The target was 8-oxo-dGTP diphosphatase from Alphaproteobacteria: MTDRRIVYVSAGVLMQPDRTLLVARRPAGKAMAGLWELPGGKIEVGETPEEALVRELREEIAVTVHPAKASPLTFASHAYDNFHLVMPVFLVRDWDGEPTPREGQELKFVAPGDLHDLDAPEADLPLFDFIRDFDKAGGFA

The starting antibody Fv, numbered sequentially along each chain, was: VH: EVKLVESGGGLVQPGGSLSLSCAASGFIFEDYAMTWVRQPPGKALEWLALIDELYREFTTEYSASVKGRFTISRDNSQSILYLQMNALRAEDSATYYCTRDIGSSSAGEYWGQGTTLTVSS VL: DIQMTQSPASLSVSVGETVTITCRATKNVGMAVAWYQQKQGRSPQLLVYAADRLADGVPSRFSGSGSGTQFSLRINSLQSEDFGNYYCQHILESPYTFGGGTKLEIK

Modelled complex:
Amino acid sequence: MTDRRIVYVSAGVLMQPDRTLLVARRPAGKAMAGLWELPGGKIEVGETPEEALVRELREEIAVTVHPAKASPLTFASHAYDNFHLVMPVFLVRDWDGEPTPREGQELKFVAPGDLHDLDAPEADLPLFDFIRDFDKAGGFA
Amino acid sequence: EVKLVESGGGLVQPGGSLSLSCAASGFIFEDYAMTWVRQPPGKALEWLALIDELYREFTTEYSASVKGRFTISRDNSQSILYLQMNALRAEDSATYYCTRDIGSSSAGEYWGQGTTLTVSS
Amino acid sequence: DIQMTQSPASLSVSVGETVTITCRATKNVGMAVAWYQQKQGRSPQLLVYAADRLADGVPSRFSGSGSGTQFSLRINSLQSEDFGNYYCQHILESPYTFGGGTKLEIK
Repeated sequence: MTDRRIVYVSAGVLMQPDRTLLVARRPAGKAMAGLWELPGGKIEVGETPEEALVRELREEIAVTVHPAKASPLTFASHAYDNFHLVMPVFLVRDWDGEPTPREGQELKFVAPGDLHDLDAPEADLPLFDFIRDFDKAGGFA
Repeated sequence: EVKLVESGGGLVQPGGSLSLSCAASGFIFEDYAMTWVRQPPGKALEWLALIDELYREFTTEYSASVKGRFTISRDNSQSILYLQMNALRAEDSATYYCTRDIGSSSAGEYWGQGTTLTVSS
Repeated sequence: DIQMTQSPASLSVSVGETVTITCRATKNVGMAVAWYQQKQGRSPQLLVYAADRLADGVPSRFSGSGSGTQFSLRINSLQSEDFGNYYCQHILESPYTFGGGTKLEIK
């Protein structure tokens, strides 16, 4: 029998009117260096998932989002050897500030159809599938 | 209250080995990256090694000055951080600090009092 | 490895003055810089992380600034308890190297 920790992470799909979304690549010398991911981070004790996302966006890319502007979109669920990841994902279409790397990461906007051209963590691949398919079905219109 | 207590320092001959430990309390140990930093007498701080937290699967990183000689590890059940030091040299003489990193950053938010290693013949 | 060049190496100032300590990285580190204070005989204490964020409990007379390769720690209205050593550190990528330190002495 295994006591499996659940790790909660909030992530954001920051989408421009042309339906491109923001992705960030971790700098060299950090865990998962060189991989592309949605911006976000661990939910701290006492935070809602929306509050954690808003805090992480301000810290990581200098973007200010009102929590009410973070709409639930989907979630990711992935088993690791020693924990299970649960990642609520929010759609954000409205923010203040220009996305600016504050942690040495590389930032870019990509179309949903181009997500699978990116090197990404295995846990994110089903999420990228969802985003691509949701866009193809007109879900972001 | 977060508390970090290093121990295991002492006097060792060149080429010898020593293991340092850092007892942690007041927080969920496996949720935080932990770091060893040293400071030779009268000199600057030197980053040595890091062992990451549960979400990052406890991966390790080392400075070039200690890679291959020092091993960082953690016992998450007892909340103890370790530094195994082999092939010690005179330039390894220093006060050794353990740190708990702040959130998702590698900055040392909490520091222990330090333990002193002297490598001398 | 990214090196951090810290200046000045030492500084002698009076209580009430404003002090600026600088740090230069050999590579663009974005905003991934931390600053520490170490009083004589004591362990280091985090002052600033992510270039401009004060750690909990740090007085507002301390502030950090900069991005890319140049960073500053500013102490407004210096107080007698502020003397000691100050270090910058980049926190971009392993190895997370420190600057050489600045000794702040009160006249």

All structures were computed, and every judgement of binding was inferred from them rather than measured.

The first mutant had tyrosine in place of heavy-chain Arg56, which lay near the like-charged target Arg26. Its predicted binding was on par with that of the starting design, which remained the reference. The tyrosine rested against target Ala31 and Met32, but heavy-chain Tyr55 lost its packing against target Val7 and Lys42, perhaps offsetting any relief from repulsion.

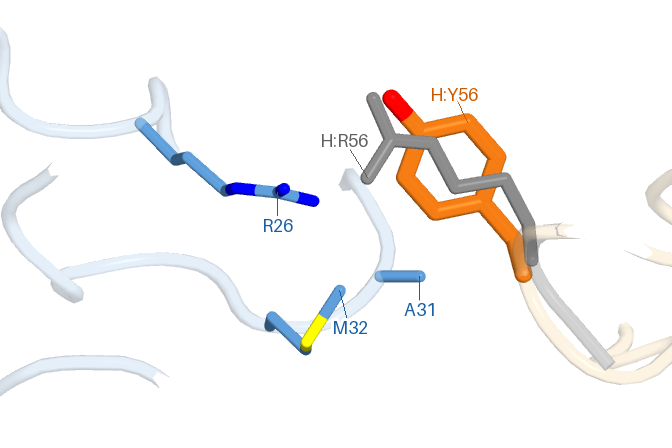
Tyrosine (orange) in place of heavy-chain Arg56 (gray), with target Arg26, Ala31 and Met32 (blue). Each close-up shows one of several predicted models, with close polar atoms joined by dashes; the text counts only contacts that most of the models share.

Glutamine was put in place of light-chain Asp52, which formed a salt bridge with target Arg102. In the predictions, this appeared to compromise binding. The neutral amide only grazed Arg102, and new heavy-chain contacts elsewhere apparently failed to compensate for the lost charge pair.

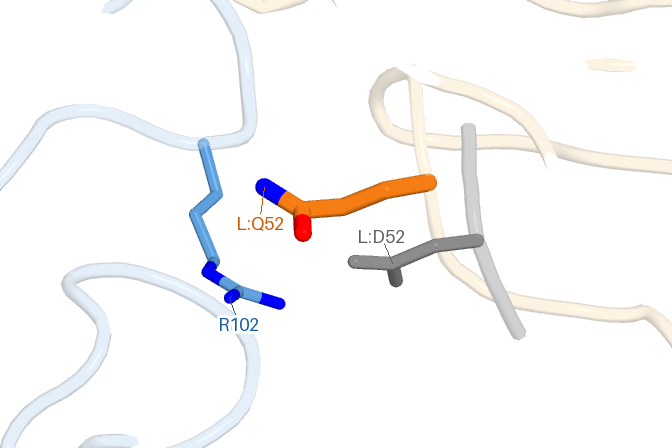
Glutamine in place of light-chain Asp52, with target Arg102.

Glycine was tried in place of light-chain Ala32, which only brushed target Arg102. The replacement reduced predicted affinity. Glycine made no persistent contact, and light-chain Arg53 stopped packing against target Glu59, possibly because a more flexible loop supported its surroundings less well.

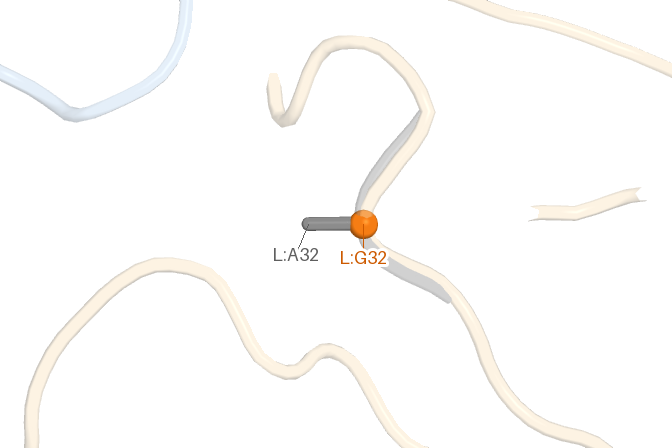
Glycine in place of light-chain Ala32, with the old binder superimposed on the new pose.

The next mutant combined aspartate and arginine in place of heavy-chain Glu53 and Tyr55 with serine and glycine in place of light-chain Gly30 and Asp52. Glu53 had paired with target Lys42 and Asp52 with target Arg102, while Gly30 had no regular partner. Tyr55 had lain against target Val7, Val9, Lys42, Phe83 and Leu85. The mutant was predicted to be far less able to bind. It could not be placed reliably on the target; disturbed salt bridges and a charge facing a largely hydrophobic patch were plausible but inseparable causes.

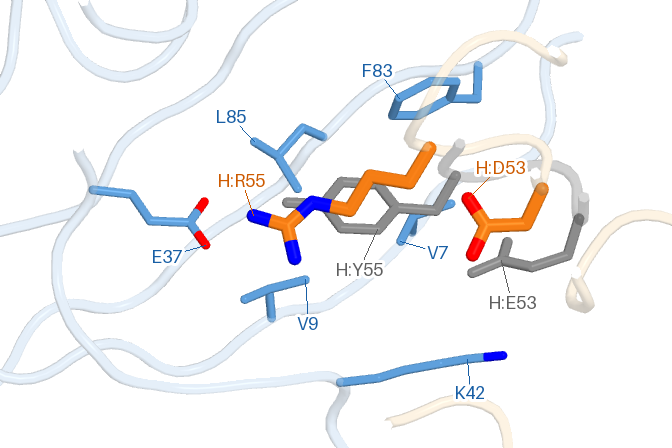
Arginine and aspartate in place of heavy-chain Tyr55 and Glu53, with target Val7, Val9, Glu37, Lys42, Phe83 and Leu85.

Histidine and isoleucine were put in place of heavy-chain Tyr55 and Ser104, with serine in place of light-chain Gly30. Tyr55 had covered the hydrophobic patch, and Ser104 had skimmed target Glu56 and Glu103. What the combination produced was far weaker predicted binding. No dependable binding geometry emerged, so contacts could not explain the loss, although polar histidine may have suited the patch poorly.

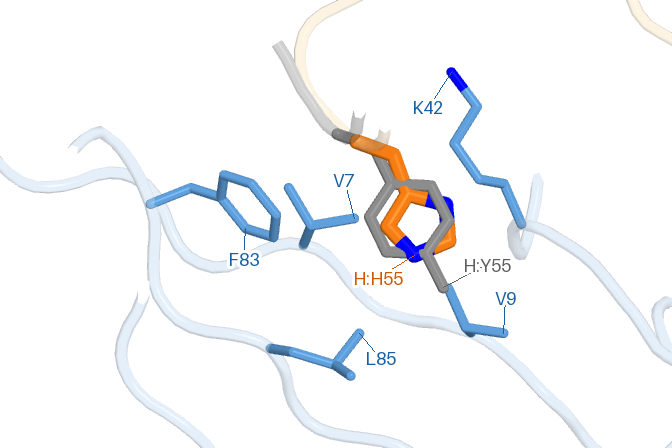
Histidine in place of heavy-chain Tyr55, with target Val7, Val9, Lys42, Phe83 and Leu85.

Another mutant had asparagine in place of heavy-chain Glu53, with serine and tyrosine in place of light-chain Gly30 and Ser94. Glu53 had bridged to target Lys42, and Ser94 had just reached target Gly29. Its computed binding was far weaker than that of the reference. The arrangement of the complex was uncertain, leaving lost charge and added bulk as conjectures.

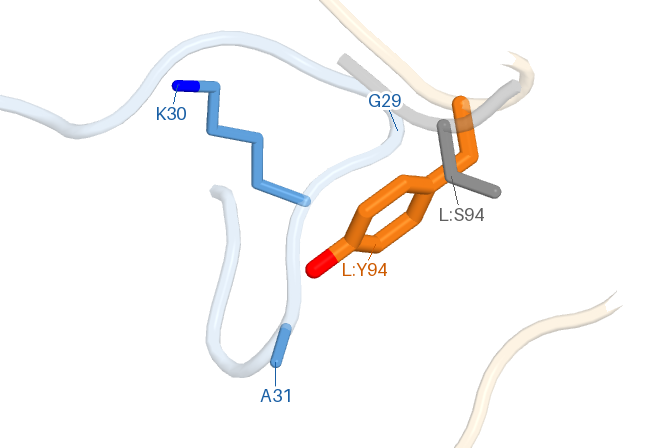
Tyrosine in place of light-chain Ser94, with target Gly29, Lys30 and Ala31.

Lysine was introduced in place of light-chain Arg53, which packed against and formed a salt bridge with target Glu59, in a helix, while lying near target Arg102. As modelled, the replacement appeared neutral. Lysine scarcely reached Glu59, but the close approach to Arg102 also disappeared, so lost attraction and relieved repulsion may have cancelled.

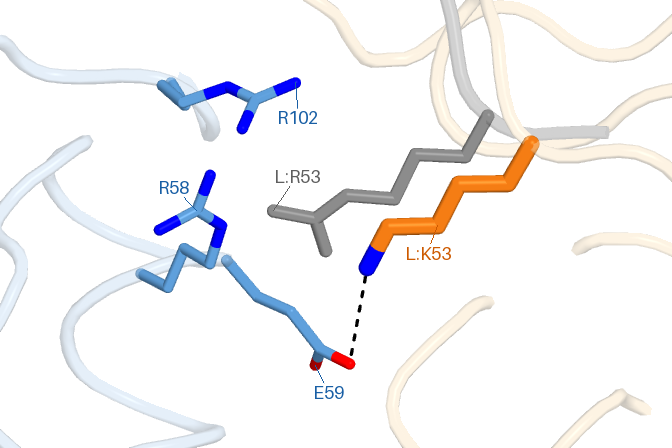
Lysine in place of light-chain Arg53, with target Arg58, Glu59 and Arg102.

Histidine and asparagine in place of heavy-chain Asp31 and Ser104 were combined with tryptophan and asparagine in place of light-chain Ala32 and Glu93. Asp31 had engaged target Arg5 and Lys42, Glu93 had rested against target Ala28, and Ser104 and Ala32 had made only glancing contacts. Together the replacements greatly reduced predicted affinity. Without a reliable model of the complex, neither the missing acidic groups nor the bulky tryptophan could be singled out.

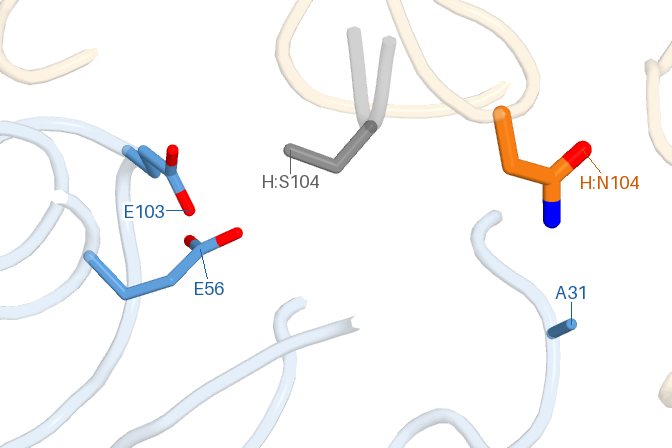
Asparagine in place of heavy-chain Ser104, superimposed on the earlier design's pose, with target Ala31, Glu56 and Glu103.

Phenylalanine was put in place of light-chain Met31, which lay against target Arg102. The mutant was expected to be better able to bind and became the reference. The ring kept that contact and also reached target Thr100, suggesting that broader coverage of this loop helped in this setting.

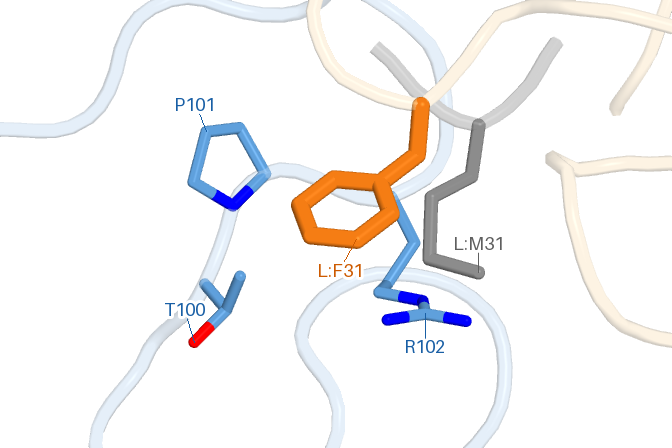
Phenylalanine in place of light-chain Met31, with target Thr100, Pro101 and Arg102.

Tyrosine, isoleucine and asparagine were then tried in place of heavy-chain Glu53, Leu54 and Ser104. In the reference, these had respectively paired with target Lys42, packed against target Arg5 and Phe83, and hydrogen-bonded to target Glu103. What resulted was far weaker computed binding. The new contacts could not be established. Every mutant altering Glu53 had fared badly, hinting that its salt bridge mattered, but none altered it alone.

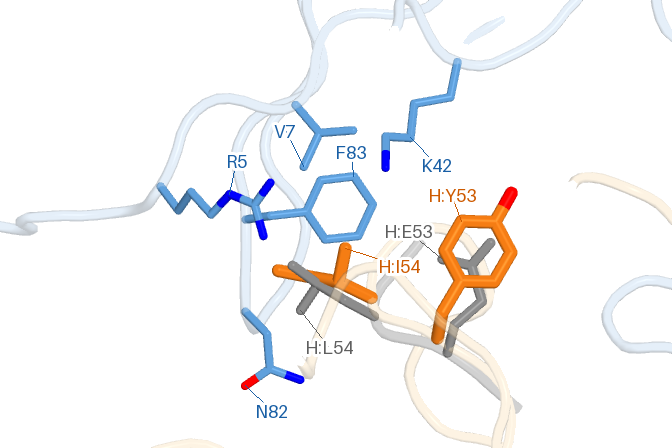
Isoleucine and tyrosine in place of heavy-chain Leu54 and Glu53, with target Arg5, Val7, Lys42, Asn82 and Phe83.

Serine was tested alone in place of light-chain Gly30, which had no lasting target contact. Predicted binding was stronger than that of the reference, and the replacement was carried forward. Serine hydrogen-bonded to the backbone of target Pro101 and Arg102. This probably outweighed the loss of packing between light-chain Glu93 and target Ala28, and the approach of light-chain Arg53 to target Arg58. The earlier losses in mutants containing this serine therefore more likely arose from the accompanying replacements.

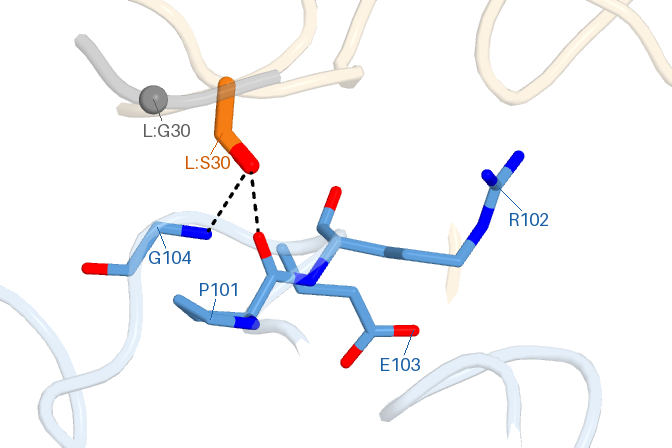
Serine in place of light-chain Gly30, with target Pro101, Arg102, Glu103 and Gly104.

Leucine was put in place of heavy-chain Tyr55, which still covered the hydrophobic patch. In the predictions this appeared neutral, and the reference was unchanged. Leucine retained contact with target Val9, Lys42 and Phe83 but not Val7 or Leu85, implying that a smaller nonpolar side chain sufficed.

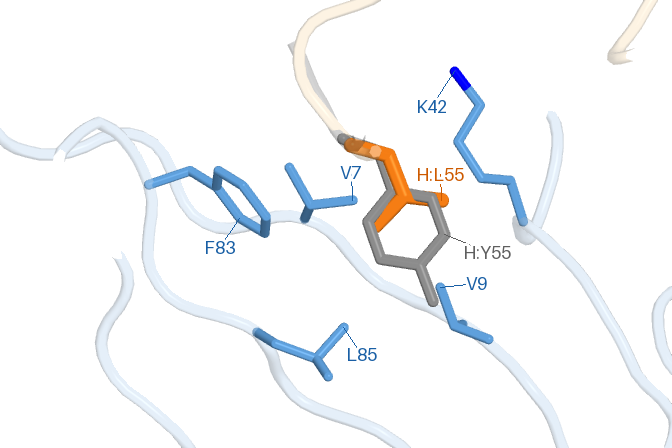
Leucine in place of heavy-chain Tyr55, with target Val7, Val9, Lys42, Phe83 and Leu85.

Glutamine was tried in place of heavy-chain Asp31, which formed a salt bridge with target Arg5 and a backbone hydrogen bond to target Lys42. The replacement reduced computed affinity. Only the backbone bond survived, pointing to the lost negative charge as the likely cause.

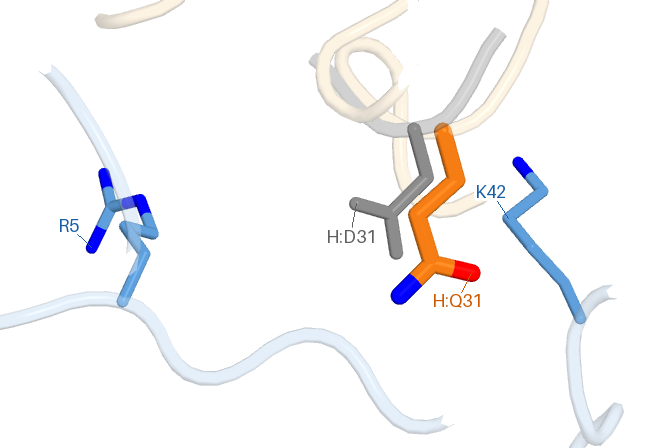
Glutamine in place of heavy-chain Asp31, with target Arg5 and Lys42.

Leucine in place of heavy-chain Tyr55 was next combined with threonine and valine in place of light-chain Ile91 and Leu92. Tyr55 had occupied the hydrophobic patch, Ile91 had grazed target Lys30, and Leu92 had rested against target Gly104. The mutant was predicted to be better able to bind and became the reference. Leu55 packed as in the single mutant, and both light-chain positions kept their contacts. Light-chain Ser30 exchanged its bond to target Pro101 for packing against Arg102, and light-chain Glu93 regained target Ala28. Since leucine alone had been neutral, the light-chain pair probably contributed, perhaps by letting neighbouring residues settle differently.

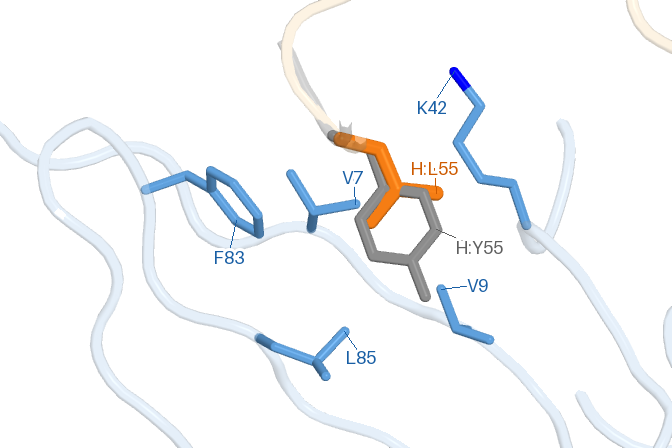
Leucine in place of heavy-chain Tyr55 in the combined mutant, with target Val7, Val9, Lys42, Phe83 and Leu85.

Serine was put in place of heavy-chain Asp31, which still engaged target Arg5 and Lys42. What this produced was weaker predicted binding. As with glutamine, the backbone bond persisted and the salt bridge vanished. Although contacts also shifted elsewhere, similar results from two neutral residues of different sizes suggested that charge was what counted.

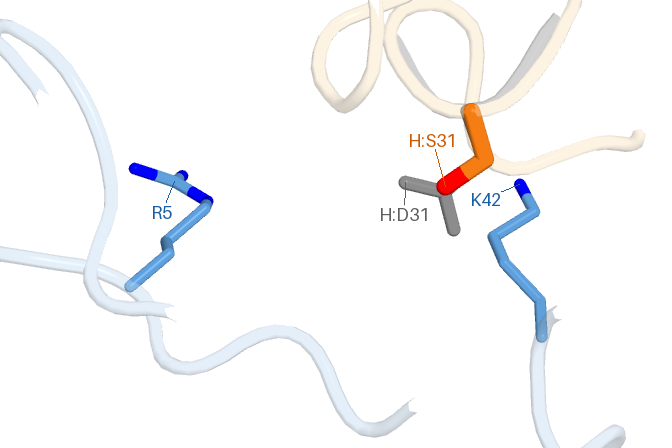
Serine in place of heavy-chain Asp31, with target Arg5 and Lys42.

Tyrosine and glutamine in place of heavy-chain Arg56 and Glu57 were combined with alanine and phenylalanine in place of light-chain Phe31 and Tyr96. Arg56 and Glu57 had touched target Ala31 and Tyr80, respectively, while lying near the like charges of target Arg26 and Asp81. Phe31 had held target Arg102 through packing and a hydrogen bond between backbones, and Tyr96 had brushed target Gly29 and Lys30. Predicted binding was stronger than that of the reference, and all four replacements were kept.

Tyr56 hydrogen-bonded to target Arg26 and packed against target Arg26, Ala31 and Met32, while Gln57 stayed against target Tyr80. Light-chain Ala31 preserved both interactions with target Arg102, so neither required a ring, and Phe96 settled against target Lys30. Relief of two repulsions plausibly helped, but no replacement could be credited individually, and Tyr56 alone had been neutral in the starting design.

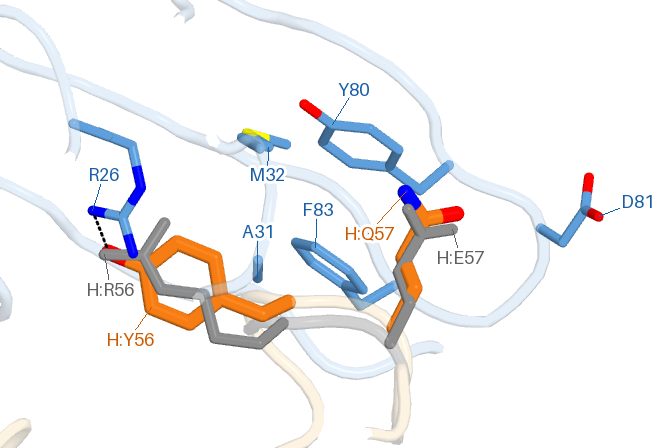
Tyrosine and glutamine in place of heavy-chain Arg56 and Glu57, with target Arg26, Ala31, Met32, Tyr80, Asp81 and Phe83.

This mutant was the best overall, with a confidently modelled interface and far stronger predicted binding than the starting design: VH: EVKLVESGGGLVQPGGSLSLSCAASGFIFEDYAMTWVRQPPGKALEWLALIDELLYQFTTEYSASVKGRFTISRDNSQSILYLQMNALRAEDSATYYCTRDIGSSSAGEYWGQGTTLTVSS VL: DIQMTQSPASLSVSVGETVTITCRATKNVSAAVAWYQQKQGRSPQLLVYAADRLADGVPSRFSGSGSGTQFSLRINSLQSEDFGNYYCQHTVESPFTFGGGTKLEIK

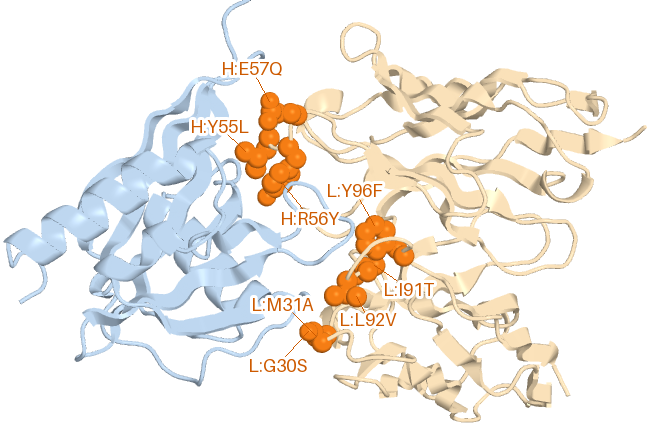
The final complex, with the target pale blue, the binder pale orange and side chains differing from the start as orange spheres.

Overall, the predictions favoured acidic residues facing the target's basic ones: aspartate at heavy-chain 31 for Arg5, aspartate at light-chain 52, which initially paired with Arg102, and, less certainly, glutamate at heavy-chain 53 for Lys42. The patch around target Val9 and Phe83 accepted tyrosine or leucine at heavy-chain 55. The target loop around Arg102 favoured a small hydrogen-bonding residue at light-chain 30 and nonpolar packing from light-chain 31. Uncharged residues at heavy-chain 56 and 57, and threonine, valine and phenylalanine at light-chain 91, 92 and 96, showed a benefit only within combinations. The predictions disfavoured neutralising either aspartate, putting glycine at light-chain 32, and making multiple replacements that disturbed the acidic anchors or brought arginine or histidine to the hydrophobic patch.